Reading a Nanobody Interface on a STAS/SEC14 Domain, One Substitution at a Time

The target is a STAS/SEC14 domain-containing protein from Myxococcota, and the sequence below may be only one domain of it. The binder is a nanobody, a single antibody domain that reaches its target mainly through three loops, CDR1 to CDR3. Every structure and every outcome in these notes is computed, not measured, so whether any of these designs really binds is unknown.

Target sequence: MALRARFQGHLDAAEGARAADAFAERLAEATPPVAVIFDVREMSGYDSGARKAWQERLWPLRKRIASIRLRGGTPIVRMGGTTLGMLLGIRVHTE
Starting nanobody: QVQLVESGGGLVQAEGSLRLSCLVSGDTLGIFLIGWYRQAPGKQREFVARIVGRNFLEYADSVRGRFTISKDNSKKTLYLQMGSLQPEDTAVYYCRLSSGGSYWGQGTQVTVSS

This is the structural model for those sequences.
């Protein structure tokens, strides 16, 4: 099963936490294994608090995720995504 | 208190387009987490698209590349631009506000003929 999301602009900590909660809700309801696809082509950046919130929310659900794919992204955004995957123990593919 | 009113549904031929609107009224904490769901005859209600804040958007895989969600915070209105419509998109489309509670509209019928 695939879960798709798009990030755009700058993701601050508060919005990041709310986004993580929303995504985690879908992930909890999805049939594993789940392929996660993040379109980050229009993402400009993120606060460290947003990445931390995503790590915290996805950690209990990490075994449901087979892979994370990042579409596009700046070097900083890609580093954020690969760091998240490393902390969750999930392989991240950049495109 | 909080009311959601969908509009823009109707009958359209396959490959056609429609734009749905959802007007949010009443005493809300804002339209931070809001989205679209649909229910086809004989099926369970399913997720279509959702926007969180300004910067995070989610889509069901079945509508990827065909539907675009957006909102106008000043008008308290959520939109769904639907393109390349197919008969399997026939459903009642519901707006759902999930910030400050869980609120549903009454739905708007979309019928796609072949």
């Amino acid at each position: 099963m695939a879960l798709r999301a798009r990030f755009q602009g700058h993701l601050d900590a508060a919005e990041g936490a709310r986004a993580a909660d929303a995504f985690a809700e879908r992930l909890a309801e999805a049939t594993p294994p789940v392929a996660v696809i993040f379109d980050v082509r229009e993402m400009s950046g993120y606060d460290s608090g947003a990445r931390k919130a995503w790590q915290e929310r996805l950690w209990p659900l990490r075994k449901r995720i087979a892979s994370i794919r990042l579409r596009g992204g700046t070097p900083i955004v890609r580093m954020g995504g690969t760091t998240l995957g490393m902390l969750l123990g999930i392989r991240v593919h950049t495109e | 208190q909080v009311q959601l009113v969908e509009s823009g549904g109707g009958l359209v031929q396959a490959e056609g387009s429609l734009r749905l609107s959802c007007l949010v009224s009443g005493d809300t904490l804002g339209i931070f987490l809001i989205g679209w769901y649909r229910q086809a005859p004989g099926k369970q209600r399913e997720f279509v698209a959702r926007i969180v804040g300004r910067n995070f958007l989610e889509y069901a895989d079945s509508v990827r590349g065909r539907f675009t969600i957006s909102k106008d915070n000043s008008k308290k209105t959520l939109y769904l631009q639907m393109g390349s419509l197919q008969p399997e998109d026939t459903a009642v489309y519901y707006c759902r506000l999930s910030s400050g509670g869980s609120y549903w509209g009454q739905g708007t019928q979309v019928t796609v003929s072949s």

Residues are numbered sequentially along each chain as shown, not by an antibody scheme. The target site combines an edge of strand (Arg4, Ala5, Arg6, Phe7, Gln8), a short loop (His10, Leu11) and helical residues (Glu15, Arg18, Ala19, Ala22, Phe23, Glu25, Arg26, Trp54). It is rich in arginine, with acidic spots at Glu15 and Glu25 and a greasy patch around Phe7, Phe23 and Trp54.

In the starting model, CDR2 does most of the work. The binder's Asn55, Leu57 and Tyr59 pair backbone to backbone with the target's Gln8, Arg6 and Arg4. Binder Phe56 fills the greasy patch, while binder Arg50 and Glu58 form salt bridges with target Glu25 and Arg26. In each trial below, substitutions are made on the incumbent, the best design so far.

1. The first trial makes two CDR2 substitutions, R54Y and L57A. Quick pass on the pair: it seems to hurt predicted binding badly, and the starting design stays the incumbent. Before the change, binder Arg54 makes backbone hydrogen bonds to target Gln8 and Glu15, and binder Leu57 pairs with Arg6 and packs against Gln8. The model finds no trustworthy arrangement for the variant, so there are no new contacts to read. Alanine offers less surface than leucine to pack on Gln8, which may contribute, but the pair is not separated here.

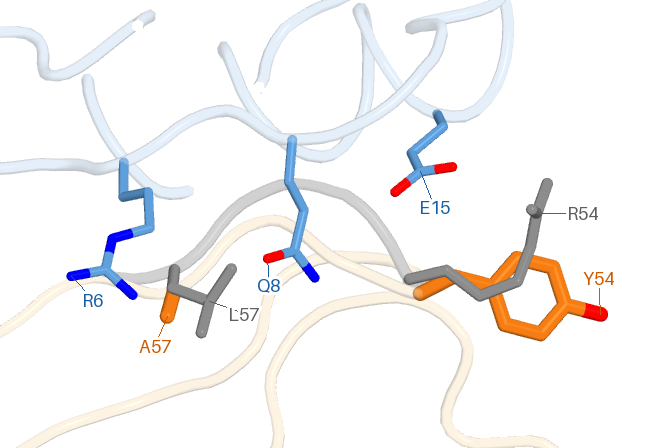
R54Y and L57A laid onto the earlier design's pose, with the old side chains gray, the new ones orange and target residues Arg6, Gln8 and Glu15 blue. Dashes in these pictures mark polar contacts in a single prediction; the discussion ignores those that don't recur across predictions.

2. The next trial pairs L33V in CDR1 with R54Y in CDR2. Against the incumbent, this variant likely ties on predicted binding, and the incumbent stays. Tyr54 keeps both backbone hydrogen bonds, to target Gln8 and Glu15. Val33 now packs on Arg18, and the neighboring Ile31 gains contacts with Ala14, Glu15 and Arg18, while Phe32 loses Arg18 and Phe47 loses Arg26. The likely lesson is that a backbone contact can survive a change of side chain.

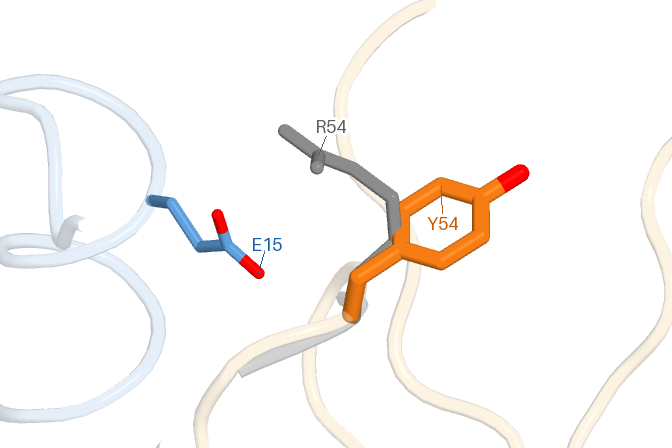
R54Y beside target residue Glu15.

3. This trial changes three CDR2 residues together: R54I, F56Y and E58N. The variant, modelled in complex with the target, is seemingly a much weaker binder, and the incumbent stays. In the incumbent, Phe56 packs on Ala5, Phe7, Ala19, Phe23 and Trp54, and Glu58 forms a salt bridge with Arg26. The variant yields no reliable pose, so its own contacts are unknown. Asparagine is neutral and cannot replace the salt bridge to Arg26, a plausible part of the loss, though no one substitution can be blamed.

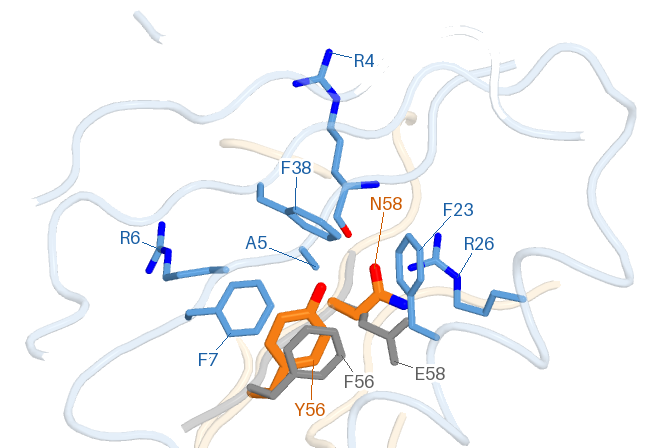
F56Y and E58N laid onto the earlier design's pose, with target residues Arg4, Ala5, Arg6, Phe7, Phe23, Arg26 and Phe38.

4. Here a single CDR1 residue changes: F32H. Quick pass on it: it seems to help predicted binding, and the variant becomes the incumbent. Phe32 packs on target Glu15 and Arg18; His32 keeps only Arg18. Nearby, binder Arg54 gains a salt bridge with Asp12 and packing on Glu15, while Asn55 loses its packing on Gln8 and its hydrogen bond to Glu15. A polar histidine probably suits this charged neighborhood better than a greasy phenylalanine.

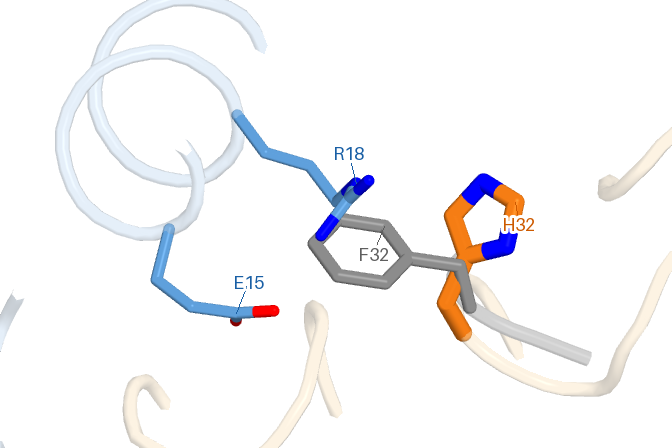
F32H beside target residues Glu15 and Arg18.

5. The substitution is R54G, in CDR2. Against the incumbent, it likely loses on predicted binding, and the incumbent stays. Arg54 forms salt bridges with target Asp12 and Glu15, besides its backbone hydrogen bonds to Gln8 and Glu15. Gly54 keeps only the backbone bond to Gln8. Losing a positive charge that faces two acids is the likely cost. In the starting design, where tyrosine was tolerated here alongside L33V, those salt bridges were not present.

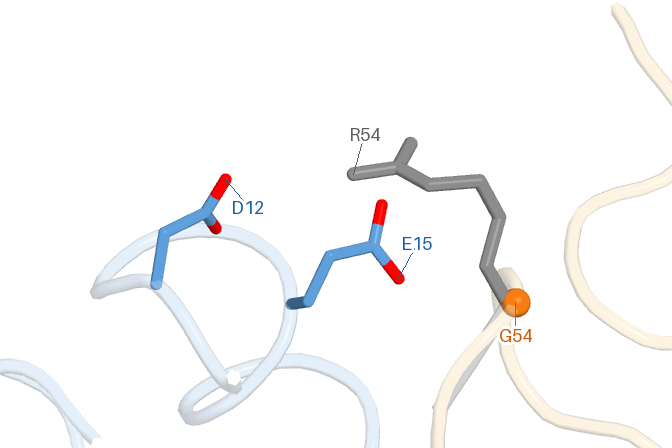
R54G beside target residues Asp12 and Glu15.

6. Two substitutions come together: I31V in CDR1 and L57Y in CDR2. The variant, modelled in complex with the target, is seemingly a stronger binder, and it becomes the incumbent. Residue 31 has no lasting contact with the target either way. Tyr57 keeps the backbone pairing with Arg6 and the packing on Arg6 and Gln8, and adds a side-chain hydrogen bond to Gln8. Arg54 loses its backbone bond to Gln8. Tyrosine's polar group, meeting a polar glutamine, may explain the gain, although I31V is not tested separately.

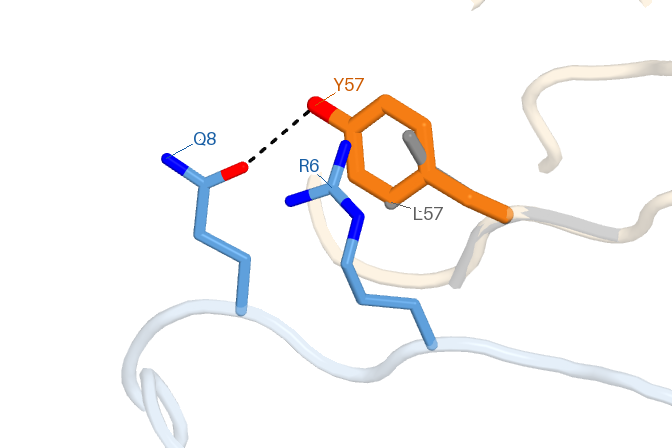
L57Y beside target residues Arg6 and Gln8.

7. One CDR2 substitution is made: N55T. Quick pass on it: it seems to hurt predicted binding, and the incumbent stays. The side chain of Asn55 hydrogen-bonds to the backbone of target Gln8 and His10 and packs on Leu11. Thr55 gives these up, keeps the backbone pairing with Gln8, and bonds to Glu15 instead. Tyr57 also loses its hydrogen bond to Gln8. On this background, the new bonds to Glu15 probably do not repay the polar contacts lost.

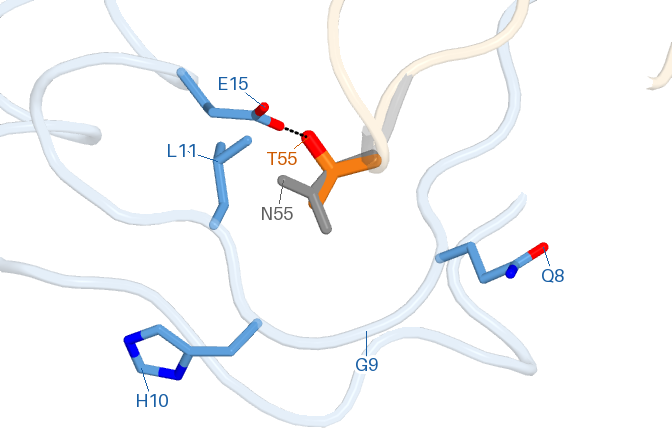
N55T beside target residues Gln8, Gly9, His10, Leu11 and Glu15.

8. F56Y returns, this time alone. Against the incumbent, it likely loses on predicted binding, and the incumbent stays. Phe56 sits among Ala5, Phe7, Ala19, Phe23 and Trp54. Tyr56 keeps most of these neighbors but loses Phe23, and the backbone pairing between binder Tyr59 and target Arg4 goes too. Tyrosine is still aromatic, so the likely problem is its added polar hydroxyl in a greasy pocket.

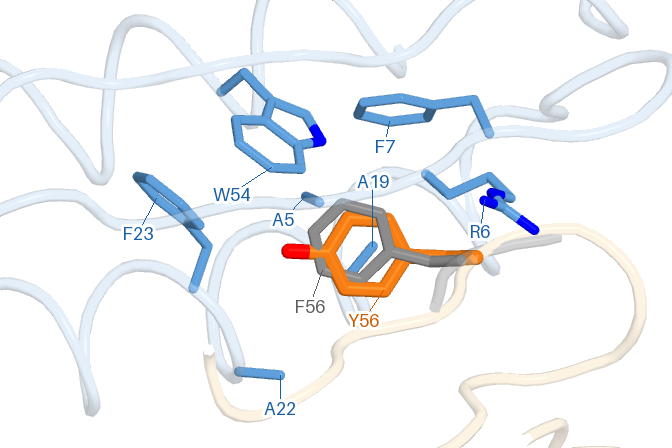
F56Y beside target residues Ala5, Arg6, Phe7, Ala19, Ala22, Phe23 and Trp54.

9. This trial joins H32A in CDR1 with R50W in CDR2. The variant, modelled in complex with the target, is seemingly a much weaker binder, and the incumbent stays. His32 hydrogen-bonds to and packs on target Arg18. Arg50 reaches the backbone of Ala22, forms a salt bridge with Glu25 and packs on Arg26. With no dependable pose for the variant, the replacements cannot be read directly. Tryptophan's bulk may be hard to accommodate at position 50, but H32A could also contribute.

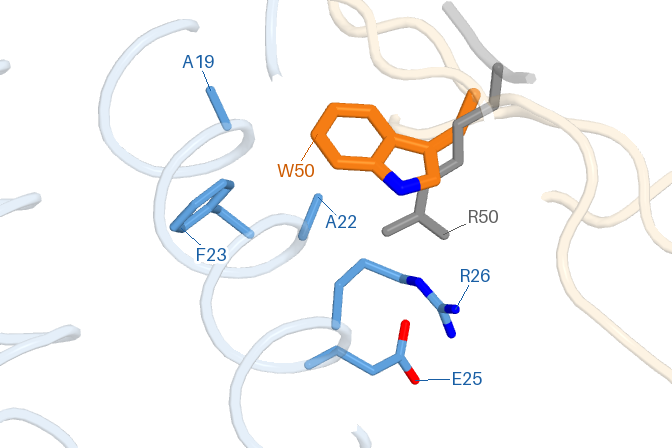
R50W beside target residues Ala19, Ala22, Phe23, Glu25 and Arg26.

10. Three substitutions are combined: L29F in CDR1, with N55T and Y57L in CDR2. Quick pass on the set: it seems to hurt predicted binding, and the incumbent stays. Residue 29 does not touch the target before or after. Thr55 again loses the side-chain bonds to the backbone of Gln8 and His10, though it keeps Leu11 and bonds to Glu15. Leu57 keeps its pairing and packing but cannot make tyrosine's side-chain hydrogen bond to Gln8, a likely part of the cost.

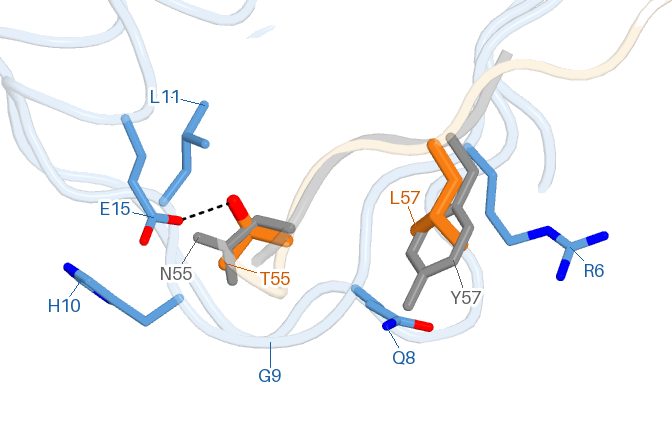
N55T and Y57L beside target residues Arg6, Gln8, Gly9, His10, Leu11 and Glu15.

11. The substitutions are L33F in CDR1 and G53A and Y59E in CDR2. Against the incumbent, the set likely loses on predicted binding, and the incumbent stays. Leu33's slight brush with Ala22 disappears, while Ala53 gains packing on Glu15. Glu59 swaps the backbone pairing with Arg4 for a backbone hydrogen bond to Arg26. Arg54 also loses its backbone bond to Glu15. These mixed exchanges do not settle which substitution is responsible.

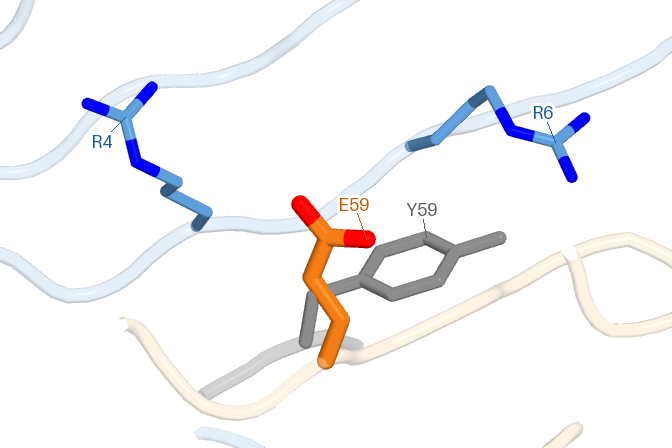
Y59E beside target residues Arg4 and Arg6.

12. Two neighbors in CDR2 change: Y57Q and E58M. The variant, modelled in complex with the target, is seemingly a much weaker binder, and the incumbent stays. Gln57 keeps the backbone pairing with Arg6 and the hydrogen bond to Gln8, but loses tyrosine's packing on both. Met58 gains greasy contacts with Leu3, Ala5 and Phe23 and still packs on Arg26, but the salt bridge to Arg26 is gone. Giving up a negative charge beside an arginine is a likely contributor, with the two effects unseparated.

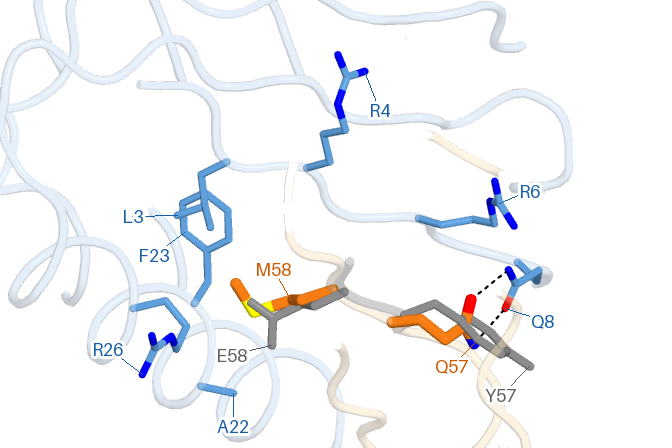
E58M and Y57Q beside target residues Leu3, Arg4, Arg6, Gln8, Ala22, Phe23 and Arg26.

13. The set is L33H in CDR1, with R54H and Y57W in CDR2. Quick pass on it: it seems to hurt predicted binding badly, and the incumbent stays. His54 keeps the backbone bond to Glu15 and adds a side-chain one, but Arg54's salt bridges with Asp12 and Glu15 disappear. Trp57 retains the pairing and packing yet loses the hydrogen bond to Gln8. The lost salt bridges probably matter, but the three substitutions cannot be ranked.

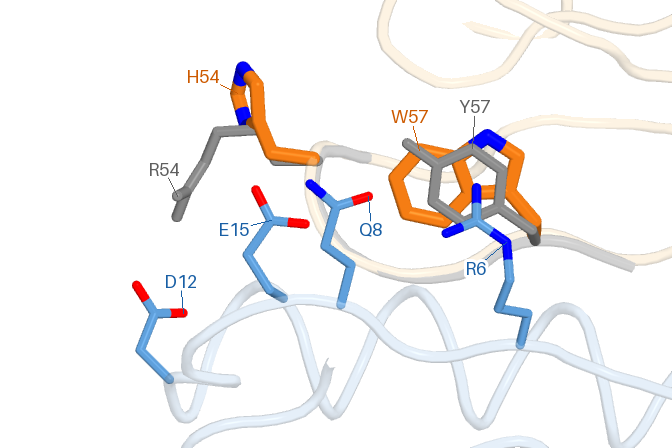
Y57W and R54H beside target residues Arg6, Gln8, Asp12 and Glu15.

14. A single CDR2 substitution is made: V52A. Against the incumbent, it likely loses on predicted binding by a wide margin, and the incumbent stays. Val52 packs on target Arg18 and Ala22; Ala52 packs on Arg18 and Ala19. Elsewhere, His32 loses Arg18, Arg54 loses its backbone bond to Glu15, and Tyr59 loses its pairing with Arg4. Alanine's smaller greasy surface is the likely root of the loss.

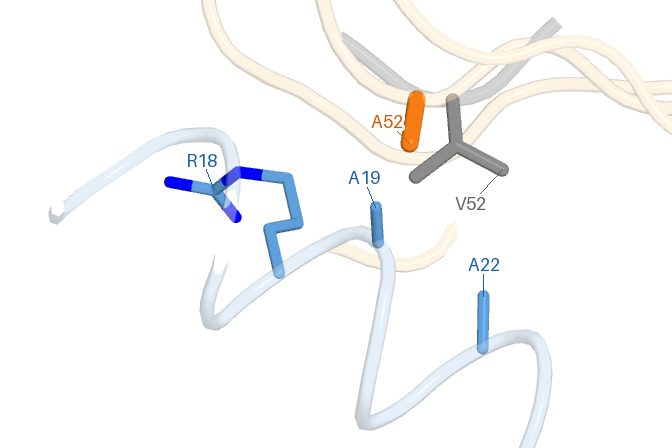
V52A beside target residues Arg18, Ala19 and Ala22.

15. L29F and L33A in CDR1 are combined with N55T in CDR2. The variant, modelled in complex with the target, is seemingly a stronger binder, and it becomes the incumbent. Thr55 makes the same exchange as in trial 10, giving up bonds to the backbone of Gln8 and His10 for one to Glu15. Here, though, Tyr57 remains. Val31 gains packing on Arg18, and Arg54 regains its backbone bond to Gln8, while His32 loses Arg18 and Tyr59 loses its pairing with Arg4. Neither Phe29 nor Ala33 has a lasting target contact, so the contacts do not show why this combination succeeds where N55T alone did not.

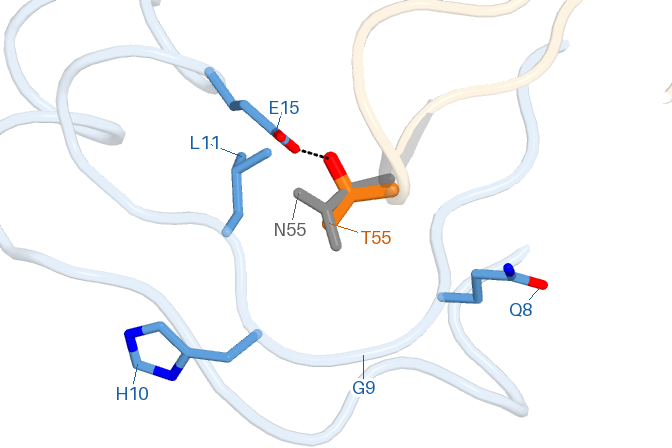
N55T beside target residues Gln8, Gly9, His10, Leu11 and Glu15.

16. Position 55 changes again, now by T55L. Quick pass on it: it seems to hurt predicted binding, and the incumbent stays. Leu55 keeps the backbone pairing with Gln8 and the packing on Leu11, and adds packing on Gln8 and Glu15. It loses threonine's hydrogen bond to Glu15, and Tyr57 loses its bond to Gln8. A large greasy side chain beside a charged glutamate is a likely mismatch, despite the extra packing.

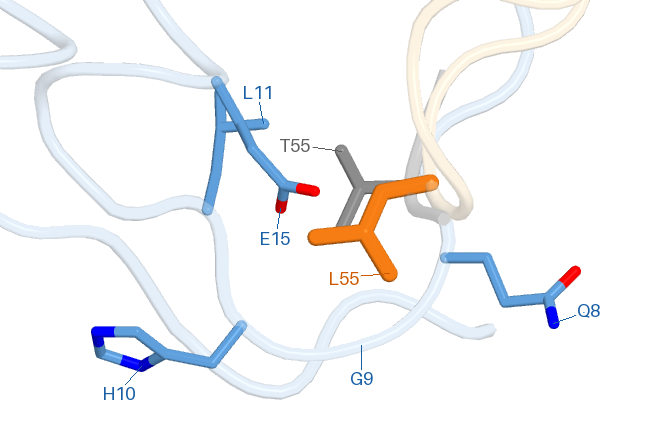
T55L beside target residues Gln8, Gly9, His10, Leu11 and Glu15.

17. Two CDR2 substitutions are paired: R50Q and T55A. Against the incumbent, the pair likely ties on predicted binding, and the incumbent stays. Gln50 loses the salt bridge with Glu25 and the hydrogen bond to the backbone of Ala22, leaving only light contact with Ala22 and Arg26. Ala55 keeps the backbone pairing with Gln8 but loses Leu11 and Glu15. The contacts do not explain why so much can go at so little predicted cost.

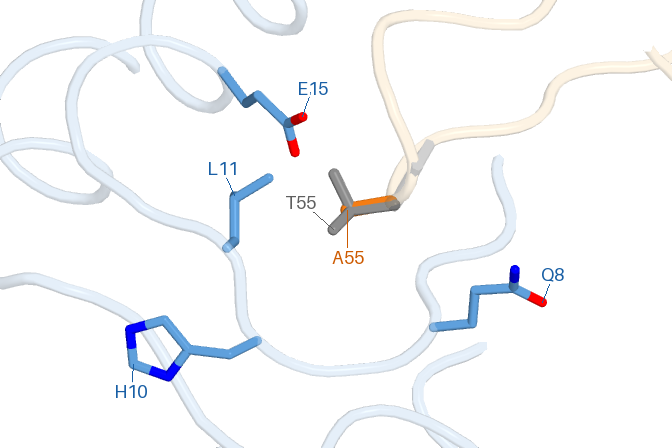
T55A beside target residues Gln8, His10, Leu11 and Glu15.

The overall best is the design from trial 15, predicted to be far better than the start. It carries L29F, I31V, F32H, L33A, N55T and L57Y.

Final design: QVQLVESGGGLVQAEGSLRLSCLVSGDTFGVHAIGWYRQAPGKQREFVARIVGRTFYEYADSVRGRFTISKDNSKKTLYLQMGSLQPEDTAVYYCRLSSGGSYWGQGTQVTVSS

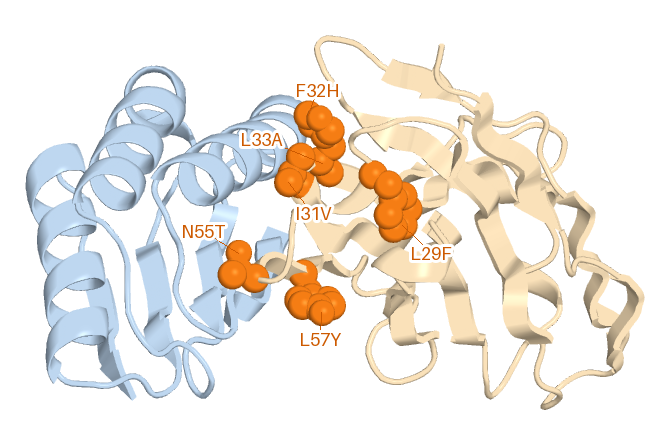
The whole final complex, with the target pale blue, the binder pale orange and the side chains that differ from the start shown as orange spheres.

What this target wants from a binder is, on these predictions, a CDR2 strand that pairs with its edge and side chains matched to each neighbor. The clearest evidence comes from single substitutions. The predictions favor phenylalanine at 56, where the pocket is greasy and even tyrosine costs something. They favor valine over alanine at 52, against Arg18 and the nearby alanines. They favor arginine over glycine at 54 once it reaches Asp12 and Glu15.

Other lessons are less certain. Tyrosine at 57 looks best, combining packing on Arg6 and Gln8 with a hydrogen bond, but every test there included other substitutions. Glutamate at 58 suits Arg26, and both trials that removed it fared far worse, again in company. Histidine improves on phenylalanine at 32, though its contact with Arg18 is absent from the final model.

Position 55 depends on context: threonine loses alone but belongs to the best combination, leucine is disfavored, and alanine is tolerated alongside R50Q. At 50, arginine's salt bridge with Glu25 looks attractive but not essential, since glutamine ties in that same pair; tryptophan appears only in a failed pair. The predictions therefore advise against polar groups in the greasy pocket, large greasy side chains beside Glu15, and the loss of charges that face an opposite charge, with position 50 a reminder that not every salt bridge proves decisive.